The target was the bacterial ribosome hibernation promoting factor.

Target sequence: MNIAITFRQMDATEAVKGYATDKITKLQKFLRQPMQTQVTVSCQNREHTVEVDLHSGTQRFHAHEASDDMYASIDKVVDKLERQIRAHKDNKKGAERASERLLTPTEDD

Starting nanobody, numbered sequentially along the chain: QVQLQESGGGVVGPGGSLRLACAFSGRTDSIIAVAWFRQTPGEERDFVAAIMWSTGGTSYGDFVEGRFTITRDNAKNTVNLQMNFLKPEDTADYYCAALAYRGSSRTYSYWGQGTQVTVSS

Computed backbone of the complex, before any changes:
């Protein structure tokens, strides 16, 4: 597991760093391999932007969110990443189940 | 820097229990989270369990299915993994990892050497 947070066009704050780190670390439970994450946090013209690149094994995810509240932007970007991760996982399960149906002729949905 | 040492691995029959421990030393005040991963030969490491330092919140990999419990012992400076109802597929090297701050804005994973768990009939 690894998280790097870069602050651009704003001063670093422990509160933002801690909040983002805690929320992003919780994504590990949806990922099999140890995750590595790059986070960019910025503020310009009252727009708080968070960009995240997340890697786990060969899987790569990217999300970008902005709002008038930094903590809201972090929440949104983490929710977007979680949805991407779960969608990838569900597609894998869907493919496995389709293969199972072809190999098990008595199985109905 | 954080140093980690795993212990408690061994051989057990199916349905048995083991308790793994991960002892920390060094800059333990910088720890953000501790996790267990496991690895079988020729495969990548798989997530087992994690505990968040700030909240005590826990999470588990899907295959755990309620059989394992991760706990923190602040007095002993350890994190434990209680493993119950062990199955042959739980046979692996188990590694603890600490996510910790190194400097102002970066975190790093510090890994132990691993402890072998073997579940055999």
């Amino acid at each position: 597991m690894n998280i790097a947070i870069t602050f651009r066009q704003m001063d670093a704050t422990e509160a933002v760093k801690g909040y983002a780190t805690d929320k992003i670390t919780k994504l590990q439970k949806f990922l099999r391999q140890p995750m590595q994450t790059q986070v960019t946090v910025s503020c310009q013209n009252r727009e708080h932007t968070v960009e995240v690149d997340l890697h786990s094994g060969t899987q790569r995810f990217h999300a970008h969110e902005a709002s008038d509240d930094m903590y809201a932007s972090i929440d949104k970007v983490v929710d977007k990443l979680e949805r991407q991760i779960r969608a990838h996982k569900d597609n894998k399960k869907g493919a496995e189940r389709a293969s199972e149906r072809l190999l098990t002729p008595t199985e109905d949905d | 820097q954080v140093q980690l040492q795993e212990s408690g691995g061994g051989v057990v029959g199916p349905g048995g229990s083991l308790r793994l421990a991960c002892a920390f030393s060094g800059r333990t005040d910088s720890i953000i989270a501790v996790a267990w991963f496991r690895q079988t030969p020729g495969e990548e490491r798989d997530f087992v369990a994690a505990i968040m330092w700030s909240t005590g919140g826990t999470s588990y990999g899907d295959f755990v299915e309620g059989r394992f419990t991760i706990t923190r012992d602040n007095a002993k400076n350890t994190v434990n993994l209680q493993m119950n109802f062990l199955k042959p597929e739980d046979t692996a090297d188990y590694y603890c990892a600490a996510l910790a701050y190194r400097g102002s804005s970066r975190t790093y994973s510090y890994w132990g050497q691993g402890t072998q768990v073997t579940v055999s009939s």

All structures and binding effects described here were predicted by computer, and none was measured in a laboratory.

The first variant, Ser59Asp/Tyr101Asn, left predicted binding essentially unchanged. In CDR2, Ser59 had rested against target Lys29, and aspartate added a salt bridge to it and contact with target Lys26. In CDR3, Asn101 exchanged the tyrosine's packing on target Lys17 for a hydrogen bond. Gains and losses may have cancelled, and the starting design remained the incumbent.

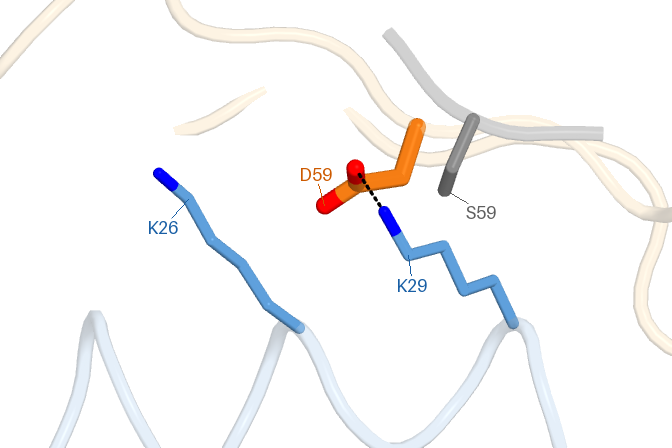
Ser59Asp beside target Lys26 and Lys29, with the old side chain gray, the new one orange and target residues blue. In every panel, a dashed line is a polar contact in that particular model; the text follows the consensus of the predictions, so the two can differ.

With Leu99Glu/Ser105Ala, predicted affinity was far lower. These CDR3 residues had met the start of the target chain, Leu99 packing on Met1 and Ser105 pairing backbones with Ile5. The variant had no reliable pose, though replacing a hydrocarbon beside methionine with a carboxylate was a plausible liability.

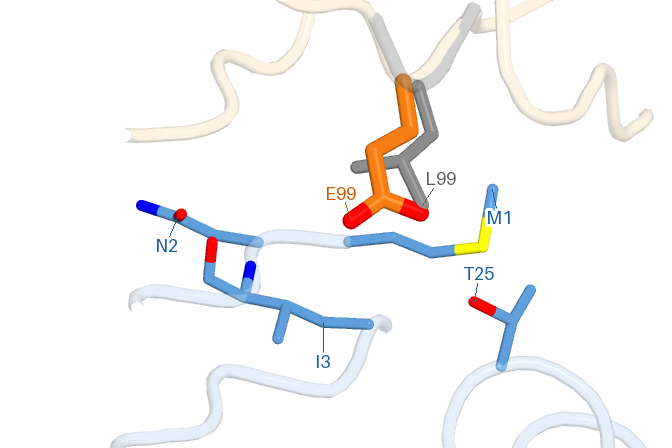
Leu99Glu overlaid on the incumbent's pose, near target Met1, Asn2, Ile3 and Thr25.

Arg106Thr/Tyr108Arg was predicted to impair binding severely. Arg106 had only grazed target Ile3 and Ala4, and Tyr108 target Asn2. Such faint contacts did not explain the loss, and the new complex could not be modelled with confidence.

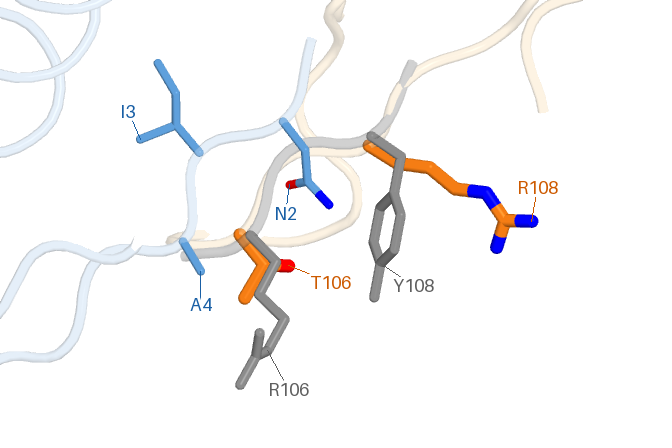
Arg106Thr/Tyr108Arg overlaid on the incumbent's pose, beside target Asn2, Ile3 and Ala4.

Ser104Gln/Thr107Asn reduced predicted binding. Ser104 had made a backbone hydrogen bond to target Lys17, while Thr107 held the backbone of target Ile3 through both its main chain and its hydroxyl. The new pose was uncertain, but threonine favors extended strands, and asparagine may have supported this pairing less well.

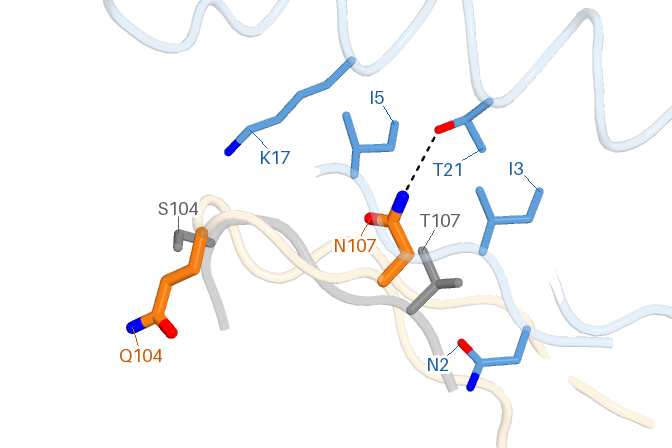
Ser104Gln/Thr107Asn with target Ile3, Ile5, Lys17 and Thr21.

For Ser59Gln/Tyr101Lys, predicted affinity was lower. Both original residues had lain against target lysines, Ser59 on Lys29 and Tyr101 on Lys17. A positive charge at 101 could have repelled its neighbor, although no dependable pose emerged to show it.

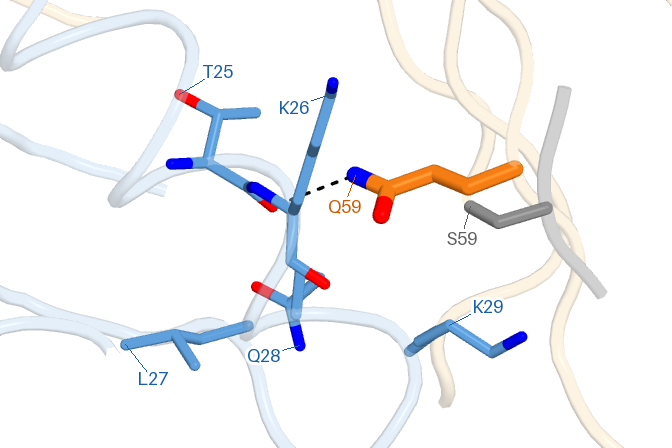
Ser59Gln near target Thr25, Lys26, Gln28 and Lys29.

Ile32Tyr/Ser54Thr made little difference to predicted binding. In CDR1, tyrosine packed on Thr21 of the target helix as isoleucine had. In CDR2, Thr54 lost the serine's hydrogen bond to target Asp22, while framework Phe37 gained contact with target Met1. That hydrogen bond thus appeared dispensable or compensated, and the incumbent stayed.

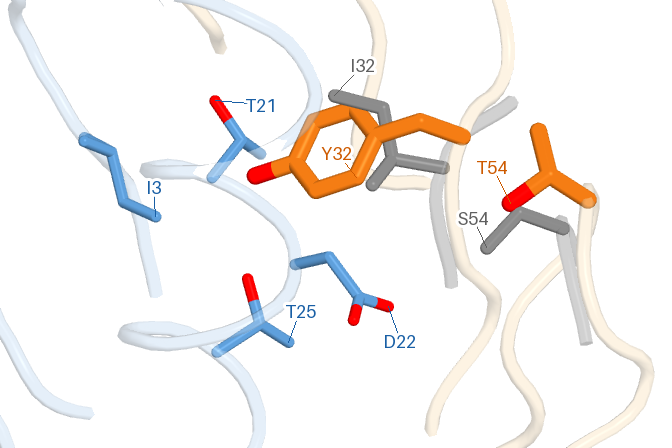
Ile32Tyr/Ser54Thr with target Ile3, Thr21, Asp22 and Thr25.

Ser54Val/Leu99Val was predicted to impair binding, and its placement was unreliable. Valine had no hydroxyl to offer target Asp22 from position 54, and less reach toward target Met1 from position 99. Since the previous variant had tolerated losing the Asp22 bond, the shortened leucine was the likelier cause.

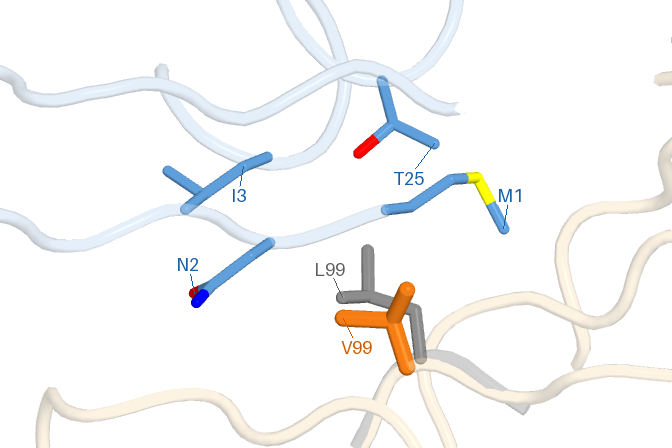
Leu99Val overlaid on the incumbent's pose, near target Met1, Asn2, Ile3 and Thr25.

Ile32Val/Ala35Phe made predicted affinity far higher. Val32 kept the contact with target Thr21. Ala35, also in CDR1, had scarcely reached target Met1, whereas phenylalanine packed against Met1, Thr25 and Gln28. The binder's Met52, Leu99 and Tyr101 also gained contacts, with target Lys26, Thr25 and Thr21 respectively, the last a hydrogen bond. The ring probably filled a gap between the target's N-terminus and its helix, though the edits were not tested separately. This variant became the incumbent.

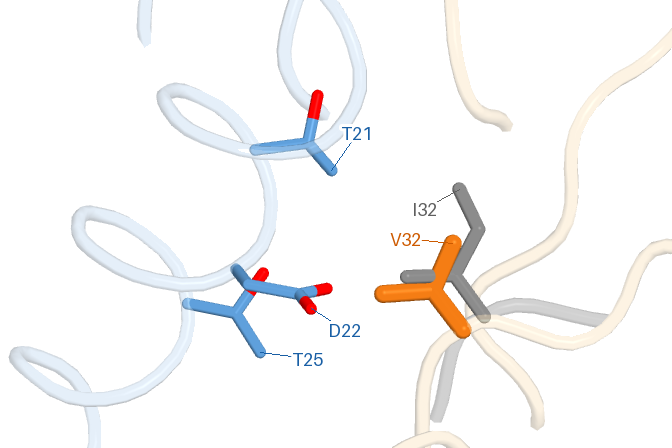
Ile32Val beside target Thr21, Asp22 and Thr25.

Predicted binding fell sharply with Ala33His/Thr107Ala. Ala33 in CDR1 had just brushed target Thr25, and histidine hydrogen-bonded to both Thr25 and Asp22. However, the binder's Val32 lost its packing on target Thr21, and Met52 and Leu99 theirs on Thr25, suggesting that the ring crowded its neighbors off the helix. Ala107 kept the backbone pairing with target Ile3 but lacked the hydroxyl bond.

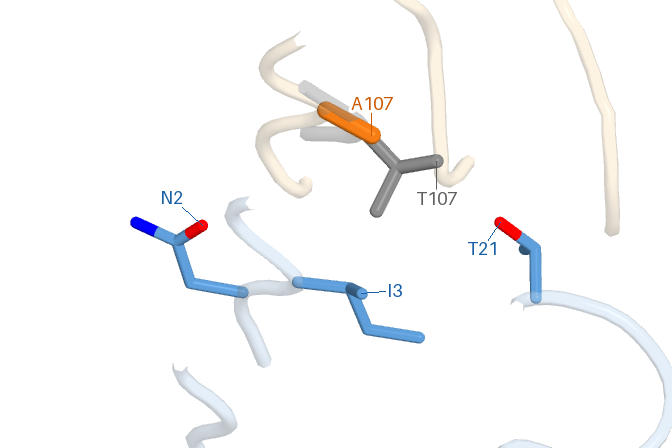
Thr107Ala near target Asn2, Ile3 and Thr21.

Ser105Val/Thr107Met lowered predicted affinity. Both positions kept their main-chain pairing but lost side-chain hydrogen bonds to the backbones of target Ile5 and Ile3. Met107 packed on target Ile3, Ile5 and Thr21, yet Tyr101 lost its hold on Thr21 and Leu99 its contact with target Met1. Added hydrophobic bulk apparently could not replace small hydroxyl residues along this strand edge.

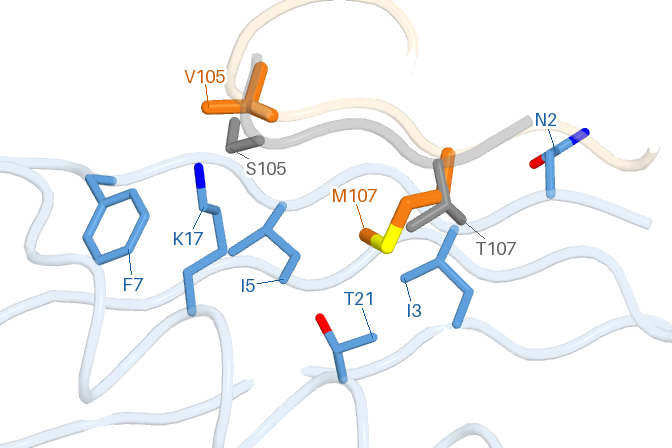
Ser105Val/Thr107Met with target Ile3, Ile5, Phe7, Lys17 and Thr21.

Ala33Gln/Ser59Gln greatly reduced predicted binding. The nanobody adopted a different pose, with Gln33 bonding to the backbone of target Met1 and Gln59 left with only glancing contacts in place of the serine's packing on target Lys29. The original arrangement may have lacked room for these longer side chains.

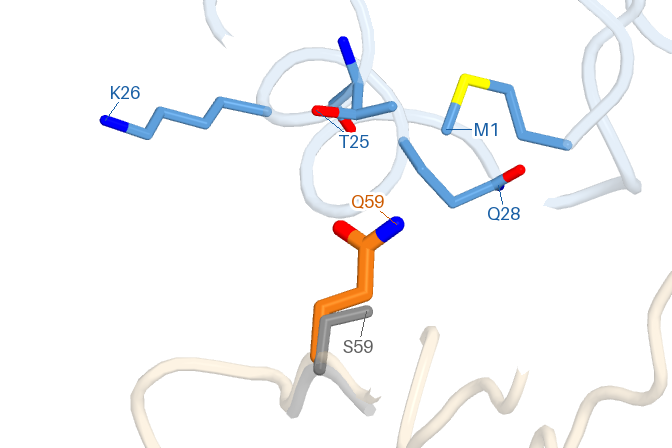
Ser59Gln near target Met1, Thr25, Lys26 and Gln28, with the old binder overlaid on the new pose.

For Ser59Gln/Tyr101Ile, predicted affinity was much lower. Gln59 packed on target Lys26 and Lys29, but Ile101 made no lasting contact, whereas tyrosine had packed on target Lys17 and Thr21 and hydrogen-bonded to the latter. The binder's Met52, Arg106 and Ser109 lost contacts too. Position 101 seemed to need a hydrogen-bonding group without positive charge, consistent with the tolerated asparagine, although Ser59Gln accompanied both losing edits there and could share the blame.

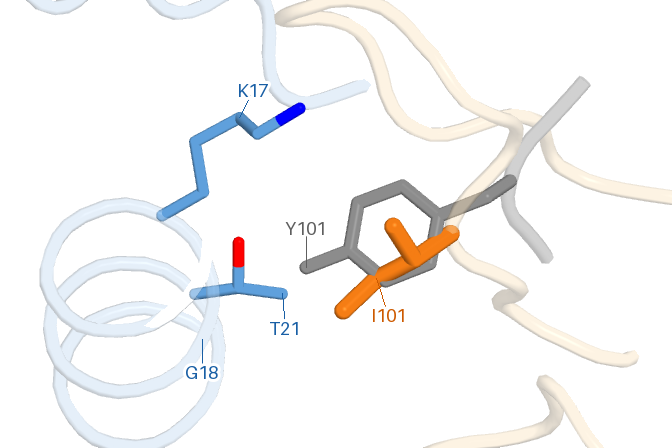
Tyr101Ile beside target Lys17, Gly18 and Thr21.

Val32Leu/Leu99Ala was predicted to impair binding heavily, and gave no trustworthy pose. Val32 had packed on target Thr21, and Leu99 had bridged target Met1 and Thr25, a span that alanine was unlikely to cover. Position 32 had already accepted tyrosine, so suspicion again fell on the loss of Leu99.

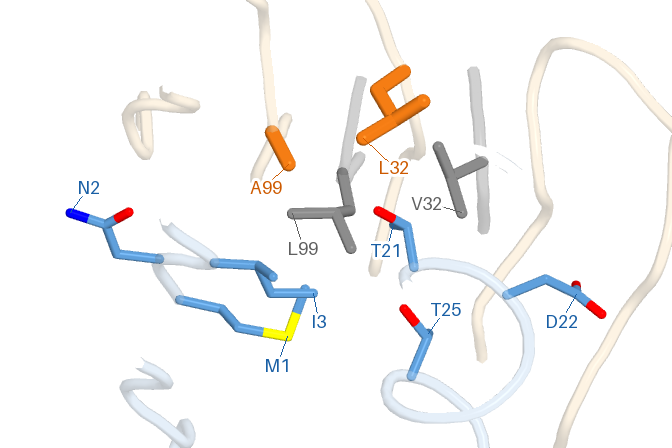
Val32Leu/Leu99Ala with target Met1, Ile3, Thr21 and Thr25.

With Thr55Asp/Arg106Ser, predicted binding was improved. Thr55 in CDR2 had no persistent partner, but aspartate formed a salt bridge with target Lys26. Ser106 gave up the arginine's packing on target Ala4 and only skimmed the strand. The new charge pair on the lysine-rich helix was the more evident explanation, though it was not isolated. The incumbent now included both edits.

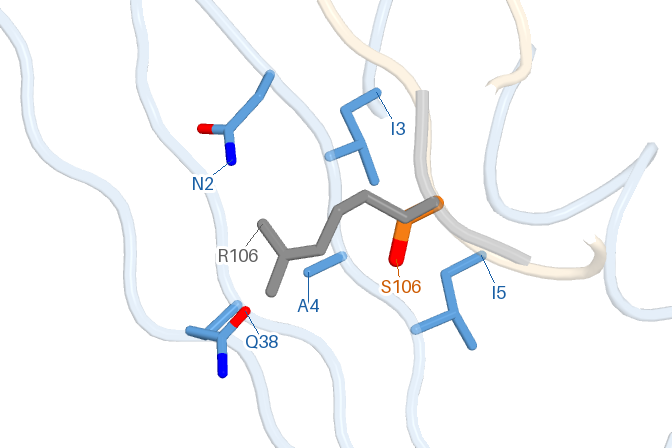
Arg106Ser near target Asn2, Ile3, Ala4 and Ile5.

Phe35Leu/Ser109Asn brought a large drop in predicted affinity. Leu35 still touched target Met1 but no longer reached Thr25 or Gln28. In CDR3, Asn109 retained a side-chain hydrogen bond to the Met1 backbone while losing the main-chain pairing. Either the smaller filler or the loosened strand end could have been responsible.

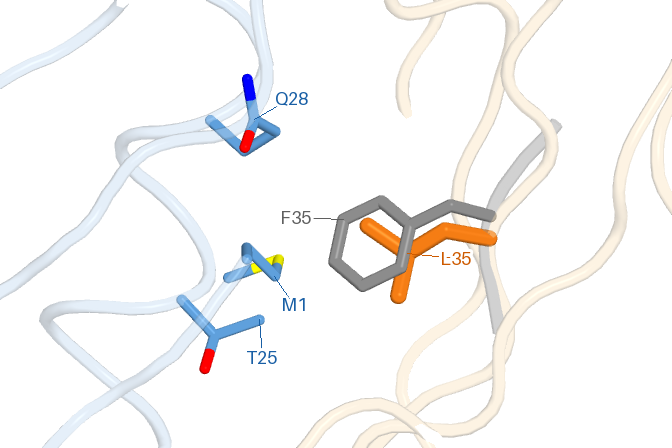
Phe35Leu with target Met1, Thr25 and Gln28.

Ala33Lys/Ser106Asp reduced predicted binding steeply. The original residues had made only marginal contacts, Ala33 with target Thr25 and Ser106 with the target strand, and the variant's pose was unresolved. Like histidine and glutamine before it, lysine may have been too large for position 33.

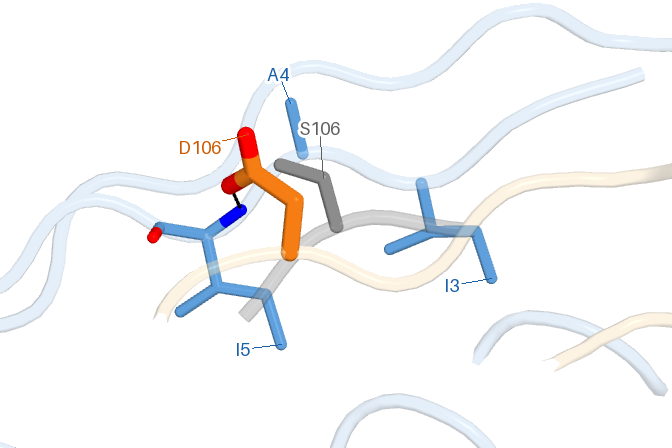
Ser106Asp beside target Ile3, Ala4 and Ile5.

Ser30Gly/Ser109Gly was predicted to improve binding. Position 30 in CDR1 had no stable target contact before or after. Gly109 kept the backbone pairing with target Met1 while shedding the serine's side-chain contacts. Leu99 gained packing on target Ile3, Ser105 on target Lys17, and Ser106 a hydrogen bond to the backbone of target Ile5. Meanwhile, Ser105 lost its main-chain pairing with Ile5, and Phe35 its contact with target Thr25. Glycine may have let CDR3 settle differently along the strand, but the contacts gave no clear explanation. The variant replaced the incumbent.

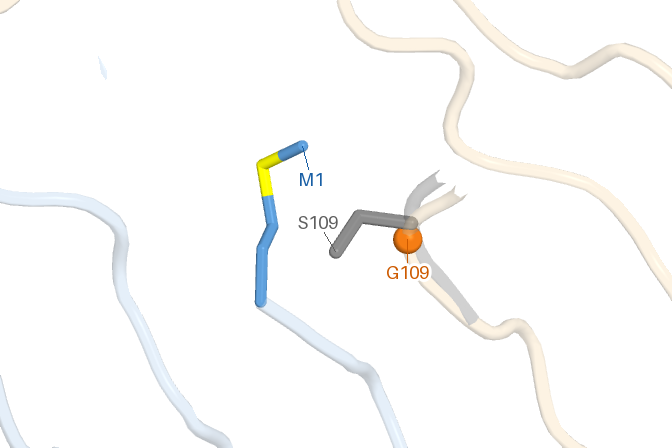
Ser109Gly beside target Met1.

This design was the best overall, with a confidently modelled interface and far higher predicted affinity than the start. It carried Ser30Gly/Ile32Val/Ala35Phe/Thr55Asp/Arg106Ser/Ser109Gly.

Final sequence: QVQLQESGGGVVGPGGSLRLACAFSGRTDGIVAVFWFRQTPGEERDFVAAIMWSDGGTSYGDFVEGRFTITRDNAKNTVNLQMNFLKPEDTADYYCAALAYRGSSSTYGYWGQGTQVTVSS

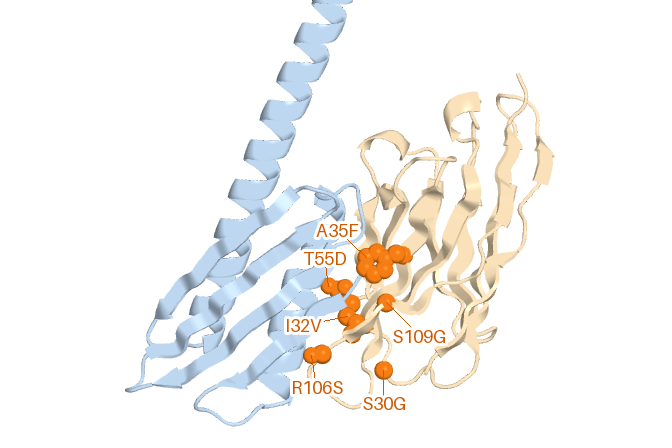
The final complex, with the target pale blue, the binder pale orange and side chains differing from the start as orange spheres.

The predictions favored a binder that gripped the target's N-terminal strand and neighboring helix together. Along the strand, CDR3 did best with small residues: Ser105, Ser106 and Thr107 hydrogen-bonding to the backbones of target Ile5 and Ile3, and Gly109 pairing with Met1. Between strand and helix, the preference was for substantial hydrophobic side chains, with Phe35 on target Met1 and Gln28, and Leu99 on target Ile3 and Thr25.

On the helix, the favored design placed Val32 against target Thr21, the polar aromatic Tyr101 across Lys17 and Thr21, Met52 over Asp22, Thr25 and Lys26, and the acidic Asp55 opposite Lys26. Unedited framework residues completed the modelled interface. Phe37, Phe47 and Trp111 covered target Met1 and the region from Gln28 to Pro34, while Asp46 and Asp62 formed salt bridges with target Arg32 and Lys89.

Because edits came in pairs, individual preferences remained inferences. The predictions disfavored variants that enlarged Ala33, replaced Leu99 or Thr107, removed the hydroxyl at 105, shrank Phe35, or put glutamine at 59 or lysine or isoleucine at 101. New contacts were a poor bargain when they came with the loss of established packing nearby.